# Walking a three-helix minibinder across a DUF3060 domain

The target is a DUF3060 domain-containing protein from a *Mycobacterium* species, and the binder is a 65-residue minibinder.

Target sequence: MQWSTPCRAVAAAAVAIAFASAAGAPSGHAKNGDTHITGEGVEETVDCNGATLLVDGTRNTVNALGTCWAVSVMGSGHTVVADNVIHDITVYGSNESVFFKNGDPVVWDRGRELGMTNRISHVGS

Starting binder sequence: MPEWMEKRWKEYVKLAEKKSKKYPGLSLKEALEFAMEGWAKYHDNSDISPEDAFEEYYKEVKANQ

Computed backbone of the complex, before any changes:
């Protein structure tokens, strides 16, 4: 006789913060301390700390403080407000909004290539 | 941009193209949205394949009609 309740797989919407000290001067500002936000409908405030912000899932809202080397967003319905983006912003998906206050990044809207609508705008300066 | 995001994007597009042909009333844009929603909801949260995650999300949407 055994009593086992079927364990519900607890899928945690986890903020995965990859942080690692670089042992050498990286070329450019790509760092292994990249921030990866994954979830559905979560709100997060992060400090990019010179690294890349990666946003995945659906309908996440991310306030990116400090300096981001790059911002890459994939999914649908995300909103990112970034203080400063140096190198690039890449958007994969639909109904994404990426607002950056400072910087002059290269913008690639991959969803627009397939007829999807995204908004990537410089705001405030 | 991370190479893995570019690869994932191409997987979404390939799946969406397949599904928009399987379901004639489903545009490529809609199929792509379903692929991404299914991935986020079902694939990231379990061992369900991307294709099965699409079908689970599609079924969920149909159930609400």
């Amino acid at each position: 006789m055994q009593w086992s309740t079927p364990c519900r797989a607890v899928a945690a919407a986890a903020v995965a913060i990859a942080f690692a000290s670089a042992a050498g001067a990286p070329s450019g500002h790509a760092k292994n301390g990249d921030t990866h936000i994954t979830g559905e409908g979560v709100e997060e405030t992060v400090d990019c700390n010179g690294a890349t912000l990666l946003v995945d899932g659906t309908r996440n809202t991310v306030n990116a403080l400090g300096t981001c080397w790059a911002v890459s967003v994939m999914g649908s319905g995300h909103t990112v407000v970034a203080d400063n983006v140096i190198h690039d912003i890449t958007v994969y998906g639909s109904n994404e909004s990426v607002f950056f206050k400072n910087g002059d990044p290269v913008v690639w809207d991959r969803g627009r290539e397939l007829g999807m609508t995204n908004r990537i705008s410089h705001v405030g300066s | 941009m991370p190479e893995w995001m570019e690869k994932r994007w191409k997987e979404y597009v390939k799946l969406a193209e397949k599904k928009s042909k399987k379901y004639p009333g489903l545009s490529l844009k809609e199929a792509l949205e379903f692929a991404m929603e299914g991935w986020a909801k079902y694939h990231d949260n379990s061992d369900i394949s991307p294709e099965d995650a699409f079908e689970e999300y599609y079924k969920e949407v149909k159930a609400n009609q």

Every structure and every binding effect described here was predicted by a model, not measured, so experiments could turn out differently.

## The site and the starting contacts

The target offered a mixed surface. Its strands presented Leu54, Asp56, Ser72, Met74, Thr90, Tyr92 and Gly93. Arg110, Gly111 and Leu114 lay on a helix, while loops supplied Arg59, Ser76, Ser94 and Met116.

The binder met this surface mainly with two helices. On helix 1, Met5 sat against Leu54, Ser72, Met74 and Tyr92, and Trp9 covered Tyr92, Gly93, Arg110, Gly111 and Leu114. Glu6 paired with Arg110 and hydrogen-bonded to Tyr92. On helix 2, Met36 rested on Gly75 and Gly93, while Glu33 and Glu37 reached the polar loops. This design was the first incumbent.

## Helix 1 over Met74, helix 2 over Met116

The first mutant combined R8Q and L32V. In the starting design, binder Arg8 on helix 1 formed a salt bridge with target Asp56 and touched Met74, while Leu32 on helix 2 lay against Met116. The pair was predicted to strengthen binding and became the incumbent. Gln8 kept Met74 but gave up the salt bridge; Val32 touched both Leu114 and Met116, and Trp9 also reached Met116. The added nonpolar contact may have outweighed the lost charge pair, but the two mutations were not separated.

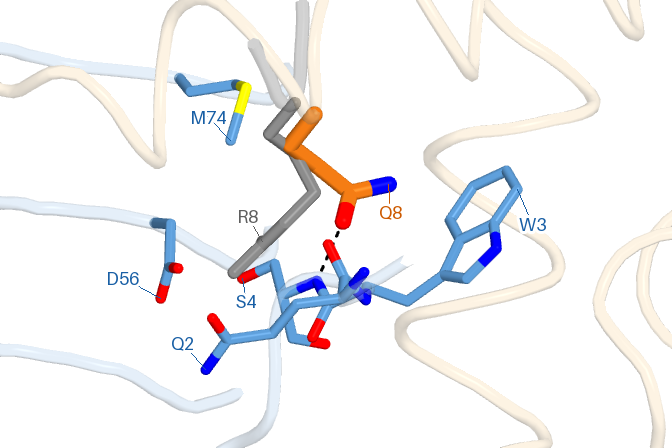
R8Q in close-up, with the old side chain in gray, the new one in orange and target residues including Asp56 and Met74 in blue. The close-ups each come from a single predicted structure, whose polar contacts are dashed; the text follows the consensus of the predictions, so the two can differ.

The next mutant carried M1L and K29D. Binder Met1, in the loop before helix 1, touched Thr90; Lys29, on helix 2, touched Gly115 and Met116. This mutant was a poorer predicted binder, so the incumbent stayed. Leu1 touched Thr90 and Trp108, but Asp29 kept only Met116, and Val32 lost Leu114. A negative charge beside nonpolar Met116 may have been unfavorable, though the fault cannot be pinned on either mutation.

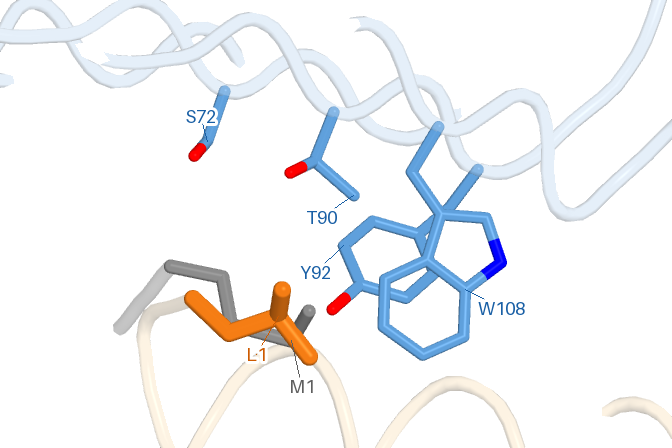
M1L in close-up, with target Ser72, Thr90, Tyr92 and Trp108.

L15M came next, on helix 1. Leu15 had no steady contact with the target. Predicted binding was about the same, and the incumbent was kept. Met15 made no steady contact either, so exchanging one nonpolar side chain for another here probably had little to act on at the interface.

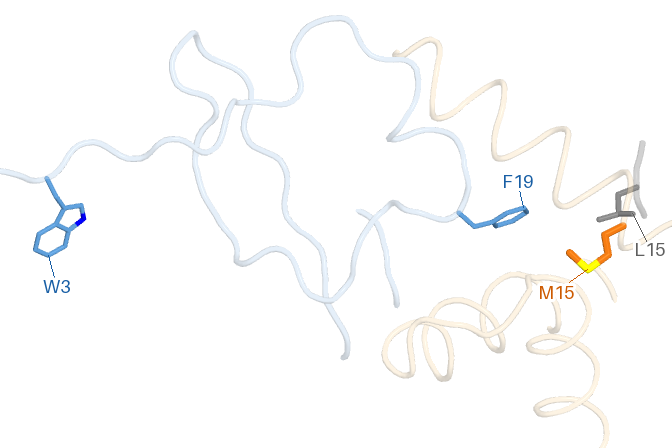
L15M in close-up, with target Trp3 and Phe19 as the nearest residues drawn.

## Helix 1 beside Tyr92, Arg110 and Leu114

E6Y tested a residue in the middle of the site. Glu6 hydrogen-bonded to target Tyr92, lay against it, and formed a salt bridge with Arg110. The calculation saw almost no difference, and the mutation was not carried forward. Tyr6 still lay against Tyr92 but had neither the hydrogen bond nor the salt bridge. Contact between two aromatic side chains may have made up for the lost polar pairing.

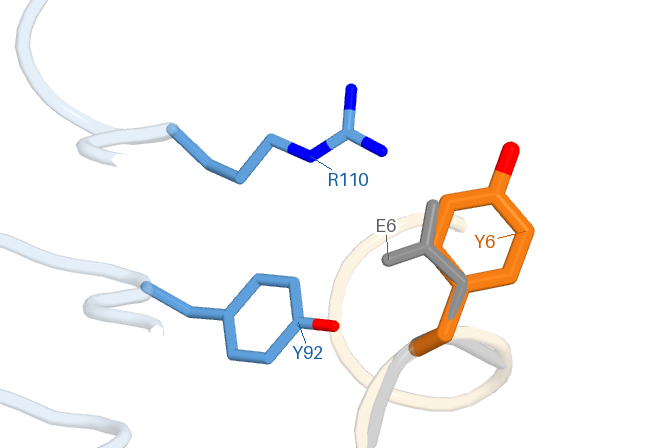
E6Y in close-up, the old binder laid onto the new pose, with target Tyr92 and Arg110.

The following mutant, V13I, changed a residue farther along helix 1. Val13 only grazed target Leu114. Predicted affinity increased, and V13I joined the incumbent. Ile13 made a proper contact with Leu114, and no other contact change was noted. The likely reason is simple: a slightly larger nonpolar side chain covered more of a nonpolar neighbor.

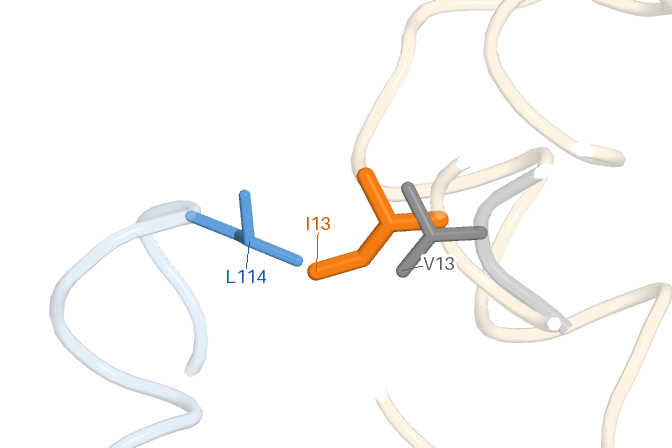
V13I in close-up, with target Leu114.

## Helix 2 along the polar loops

E37I replaced an acid on helix 2 with a nonpolar side chain. Glu37 had formed a salt bridge with target Arg59 and a hydrogen bond to Ser76. Predicted binding hardly moved, so the incumbent remained. Ile37 lost both polar interactions but lay against Ser76, and the pose shifted. The charge pair with Arg59 may therefore have contributed little overall in this model.

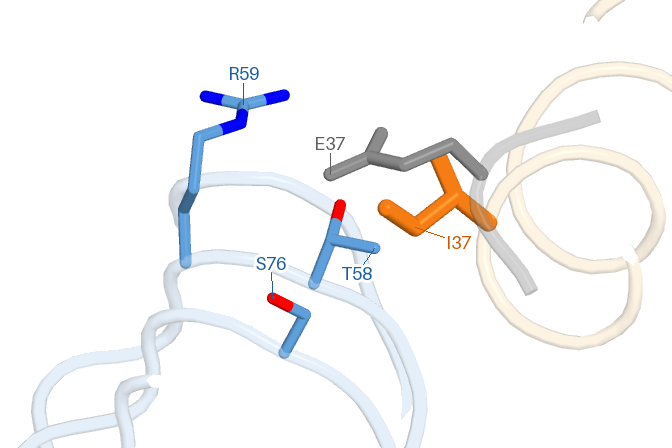
E37I in close-up, with target Thr58, Arg59 and Ser76.

E33K and E37R then reversed two charges on the same helix. Glu33 had hydrogen-bonded to target Ser94 and rested on it; Glu37 had its links to Arg59 and Ser76. The double mutant was disfavored by the calculation and was set aside. Lys33 made only faint contact with Ser94 and Met116, while Arg37 kept a hydrogen bond to Ser76 but no salt bridge. The backbone hydrogen bond from binder Lys41 to target Glu40 also disappeared. Placing a positive side chain near Arg59 may have cost binding, although E33K could have contributed.

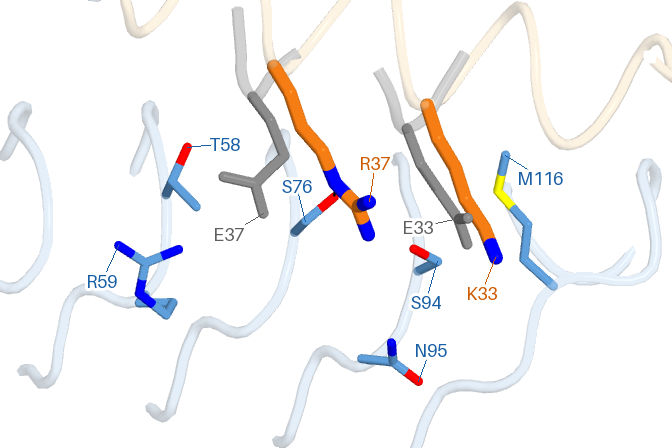
E33K and E37R in close-up, with target residues including Arg59, Ser76 and Ser94.

Another double mutant joined E6L on helix 1 to E37Q on helix 2. Between them, the two glutamates paired with target Arg110 and Arg59 and hydrogen-bonded to Tyr92 and Ser76. This version was predicted to bind worse, and the incumbent was unchanged. Leu6 lay against Tyr92, whereas Gln37 made only slight contact with Thr58 and Ser76. Met1 also lost Trp108, and Pro2 lost Ser72. Removing both acids near the target's arginines at once may have hurt, but neither mutation can be blamed alone.

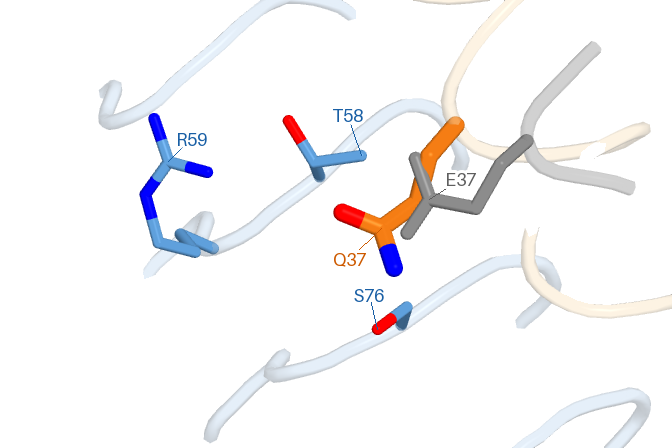
E37Q in close-up, with target Thr58, Arg59 and Ser76.

## Positions 8 and 32, and the loop after helix 2

Q8R and V32L restored the starting residues at both positions, now with Ile13 present. Gln8 had been touching target Phe19 and Met74, and Val32 had been touching Leu114 and Met116. The reversal was predicted to weaken binding, and the incumbent kept Gln8 and Val32. Arg8 regained its salt bridge with Asp56 and kept Met74, but Leu32 held only Met116. Trp9 lost Met116 and Lys29 lost Gly115. The charge pair apparently did not compensate for the lost contacts, though the two positions had again changed together.

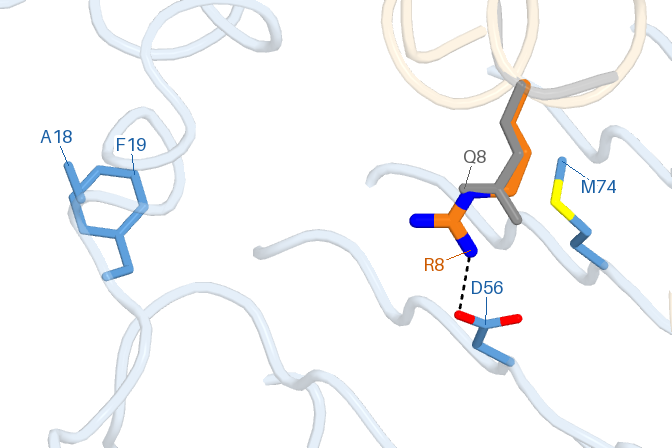
Q8R in close-up, with target Ala18, Phe19, Asp56 and Met74.

N45D altered the loop following helix 2. Asn45 had no steady target contact. The mutant scored level with the incumbent and was not adopted. Asp45 made no steady contact either, so the new charge probably lay too far from the target to matter much.

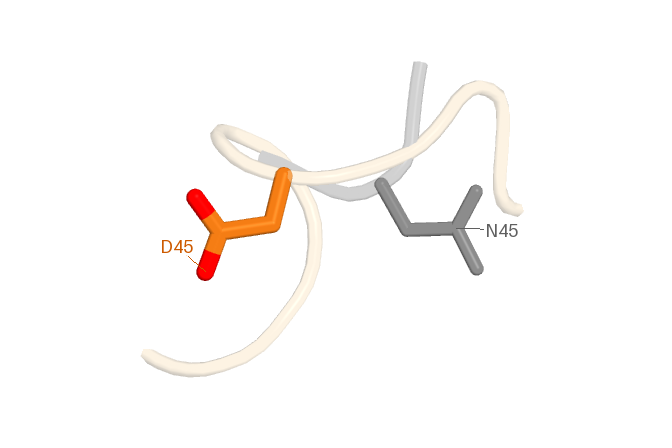
N45D in close-up, the old binder laid onto the new pose, with no target residue close enough to be drawn.

## The N-terminus and the target's flexible-looking edge

M1S returned to the start of the binder. Met1 at this point touched target Thr90, Tyr92 and Trp108. The mutant was favored by the calculation, and Ser1 entered the incumbent. Ser1 stayed against Thr90 and Tyr92 and gained a hydrogen bond to Tyr92, while contact with Trp108 was lost, as was Pro2's with Ser72. A small polar side chain able to hydrogen-bond to Tyr92 may have suited this spot better than a longer nonpolar one.

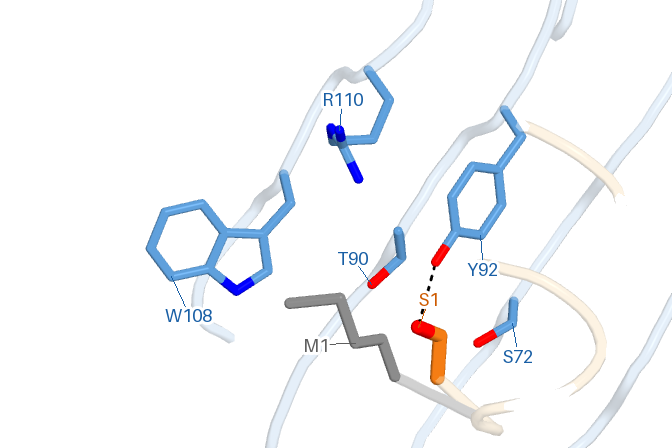
M1S in close-up, with target residues including Thr90, Tyr92 and Trp108.

Q8N shortened the side chain at position 8. Gln8 now touched target Trp3 and Met74 and hydrogen-bonded to the backbone of Ser4. Predicted affinity stayed about where it was, and Gln8 was retained. Asn8 touched Phe19 and Met74 and hydrogen-bonded to the backbone of Ala20. Binder Tyr12 and Trp39 likewise exchanged Trp3 for Phe19, while Pro50 lost Trp3. One set of contacts seems to have replaced another of similar worth.

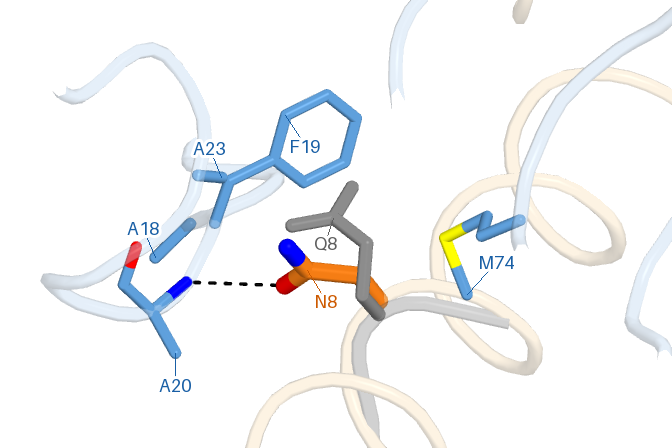
Q8N in close-up, the old binder laid onto the new pose, with target residues including Phe19, Ala20 and Met74.

E6Q and Q8L were then tried together on helix 1. Glu6 had its hydrogen bond to target Tyr92 and salt bridge with Arg110; Gln8 had Trp3, Met74 and the backbone of Ser4. There was no clear predicted gain or loss, so the incumbent stood. Gln6 scarcely met Tyr92, while Leu8 touched Phe19, Ala22 and Met74, and Trp9 also reached Met74. The new nonpolar contacts may have offset the lost polar ones.

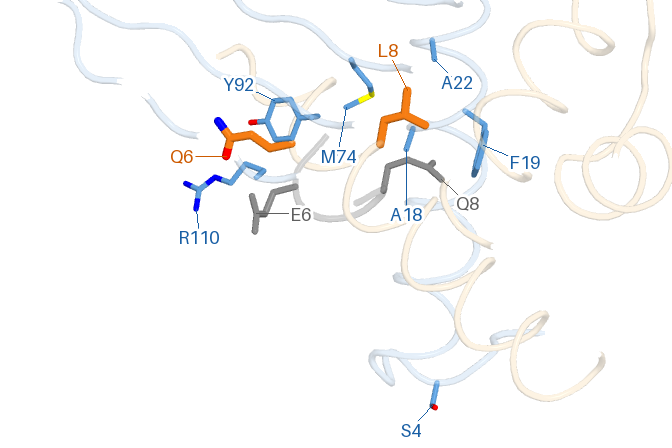
E6Q and Q8L in close-up, with target residues including Phe19, Met74, Tyr92 and Arg110.

S1R put a long, positively charged side chain at the N-terminus. Ser1 had touched target Thr90 and Tyr92 and hydrogen-bonded to Tyr92. The mutant was a poorer predicted binder, and Ser1 was kept. Arg1 touched Thr90 and Trp108 but lost Tyr92 and came close to Arg110, which carries the same charge. Repulsion between the two arginines is a reasonable explanation, even though Pro2, Glu6 and Gln8 each gained a contact.

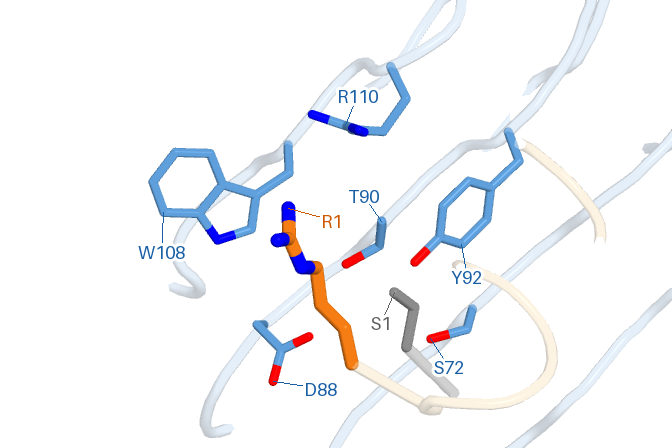
S1R in close-up, with target residues including Thr90, Tyr92, Trp108 and Arg110.

## From the loop to helix 3 and back to helix 1

D44E lengthened an acid in the loop after helix 2. Asp44 had no steady contact with the target. The prediction was nearly identical to the incumbent's, and Asp44 stayed. Glu44 made no steady contact either; with the charge unchanged, there was little reason for a difference.

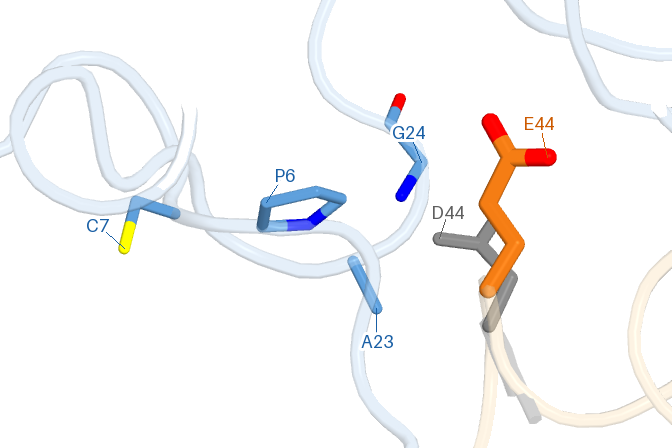
D44E in close-up, with target Pro6, Cys7, Ala23 and Gly24.

M36T and P50F were introduced as a pair. Met36, on helix 2, touched target Gly75 and Gly93; Pro50, on helix 3, lay against Trp3. The double mutant was predicted to bind far worse, and it was rejected. Thr36 kept only Gly75, and Phe50 had no steady contact. Gln8 and Tyr12 lost Trp3, and Trp9 lost Gly111. Threonine's smaller, more polar side chain may have covered the site less well, but the size of the loss cannot be divided between the mutations.

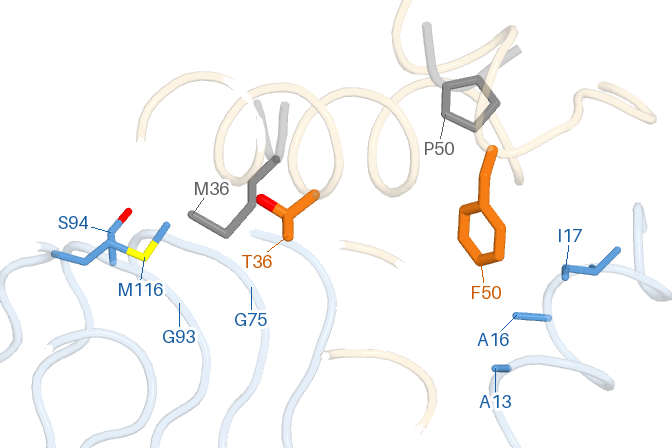
M36T and P50F in close-up, with target residues including Ile17, Gly75, Gly93 and Met116.

K29A and D44N removed a charge from each of two positions. Lys29 had touched target Gly115 and Met116, while Asp44 had no steady contact. Predicted binding was much as before, and neither mutation was kept. Ala29 still touched Met116, and Asn44 came only faintly near Gly24. The lysine's charge therefore seems not to have been essential, with the caution that D44N was present too.

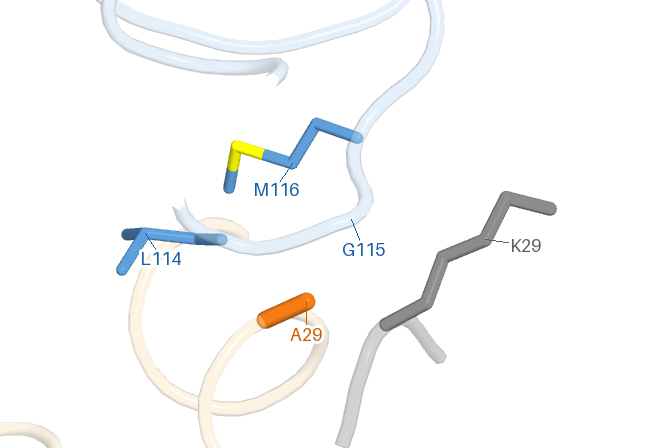
K29A in close-up, with target Leu114, Gly115 and Met116.

Q8L was next tried without a partner. Gln8 still touched target Trp3 and Met74 and hydrogen-bonded to the backbone of Ser4. The result was another near tie, leaving the incumbent in place. Leu8 touched Phe19, Ala22 and Met74; binder Glu11, Tyr12 and Trp39 gained Phe19, while Tyr12, Trp39 and Pro50 lost Trp3. Nonpolar contact may simply have replaced the hydrogen bond at about equal value.

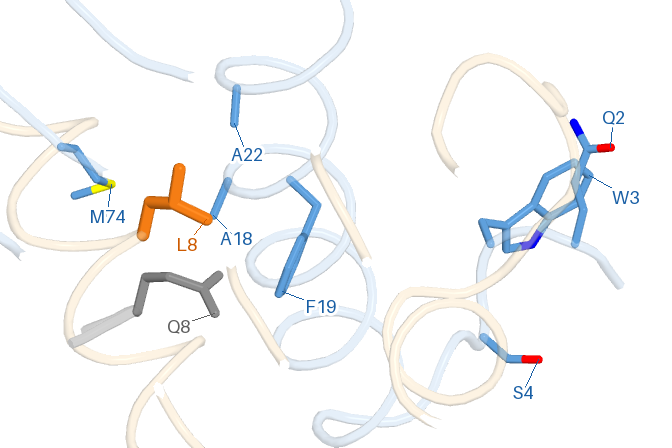
Q8L in close-up, with target residues including Trp3, Ser4, Phe19 and Met74.

E6M and E33R changed one acid on each main helix. Glu6 had hydrogen-bonded to target Tyr92 and paired with Arg110; Glu33 had hydrogen-bonded to Ser94 and lain against it. The mutant was predicted to bind about as well as the incumbent, which was retained. Met6 lay against Tyr92, and Arg33 made slight contact with Ser94 and Met116. Lys29 gained a hydrogen bond to the backbone of Gly115, but Glu37 lost its salt bridge with Arg59. Nonpolar contact at Tyr92 may have helped to balance the losses.

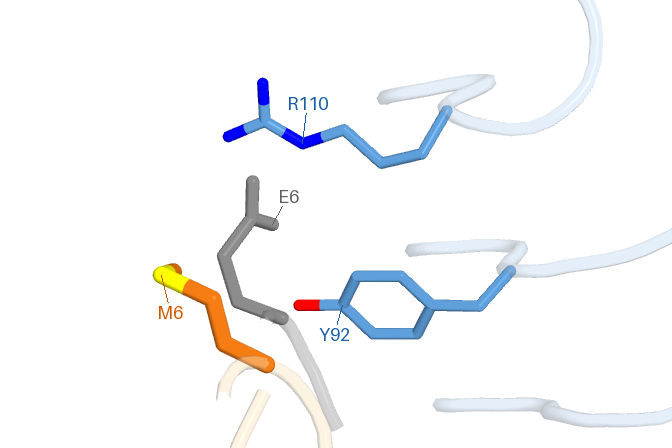
E6M in close-up, with target Tyr92 and Arg110.

## The finished interface

The overall best design was the incumbent established by M1S, carrying M1S, R8Q, V13I and L32V. It was predicted to bind far better than the starting design, and the model was confident in its interface.

Final binder sequence: SPEWMEKQWKEYIKLAEKKSKKYPGLSLKEAVEFAMEGWAKYHDNSDISPEDAFEEYYKEVKANQ

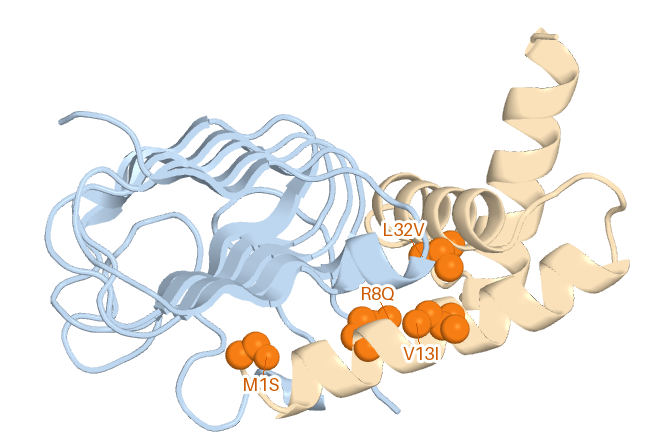
The whole final complex, with the target in pale blue, the binder in pale orange and the side chains that differ from the start as orange spheres.

## What this target wants from a binder

The predictions favor a nonpolar core spread across both main helices. Met5 and Trp9 covered the strand residues around Met74 and Tyr92, with Trp9 extending to Leu114; neither was mutated, so their importance is inferred from contacts alone. Position 13 has the clearest lesson: isoleucine was favored over valine, consistent with fuller contact with Leu114. At position 32, valine was favored over leucine, but only in company with a change at position 8. Met36 is best left nonpolar, with the doubt that its threonine mutant also carried P50F.

At position 1, a small polar residue was favored beside Tyr92. Serine improved on methionine, while arginine, which came close to the target's Arg110, lost ground.

Some positions were forgiving. Position 8 accepted glutamine, asparagine or leucine about equally, and the salt bridge its arginine made with Asp56 brought no visible advantage. Position 6 tolerated tyrosine alone, and glutamine or methionine in combinations; its leucine mutant did worse, but alongside E37Q. Position 37 tolerated isoleucine, whereas arginine near Arg59 appeared in a weaker pair. At position 29, alanine passed in one pair, while aspartate beside Met116 belonged to a weaker one.

The predictions therefore favor filling the nonpolar patches first, keeping extra positive charge away from Arg110 and probably Arg59, and not relying on a salt bridge merely because it can form. Changes at positions 15, 44 and 45, which lacked steady contact with the target, offered little leverage.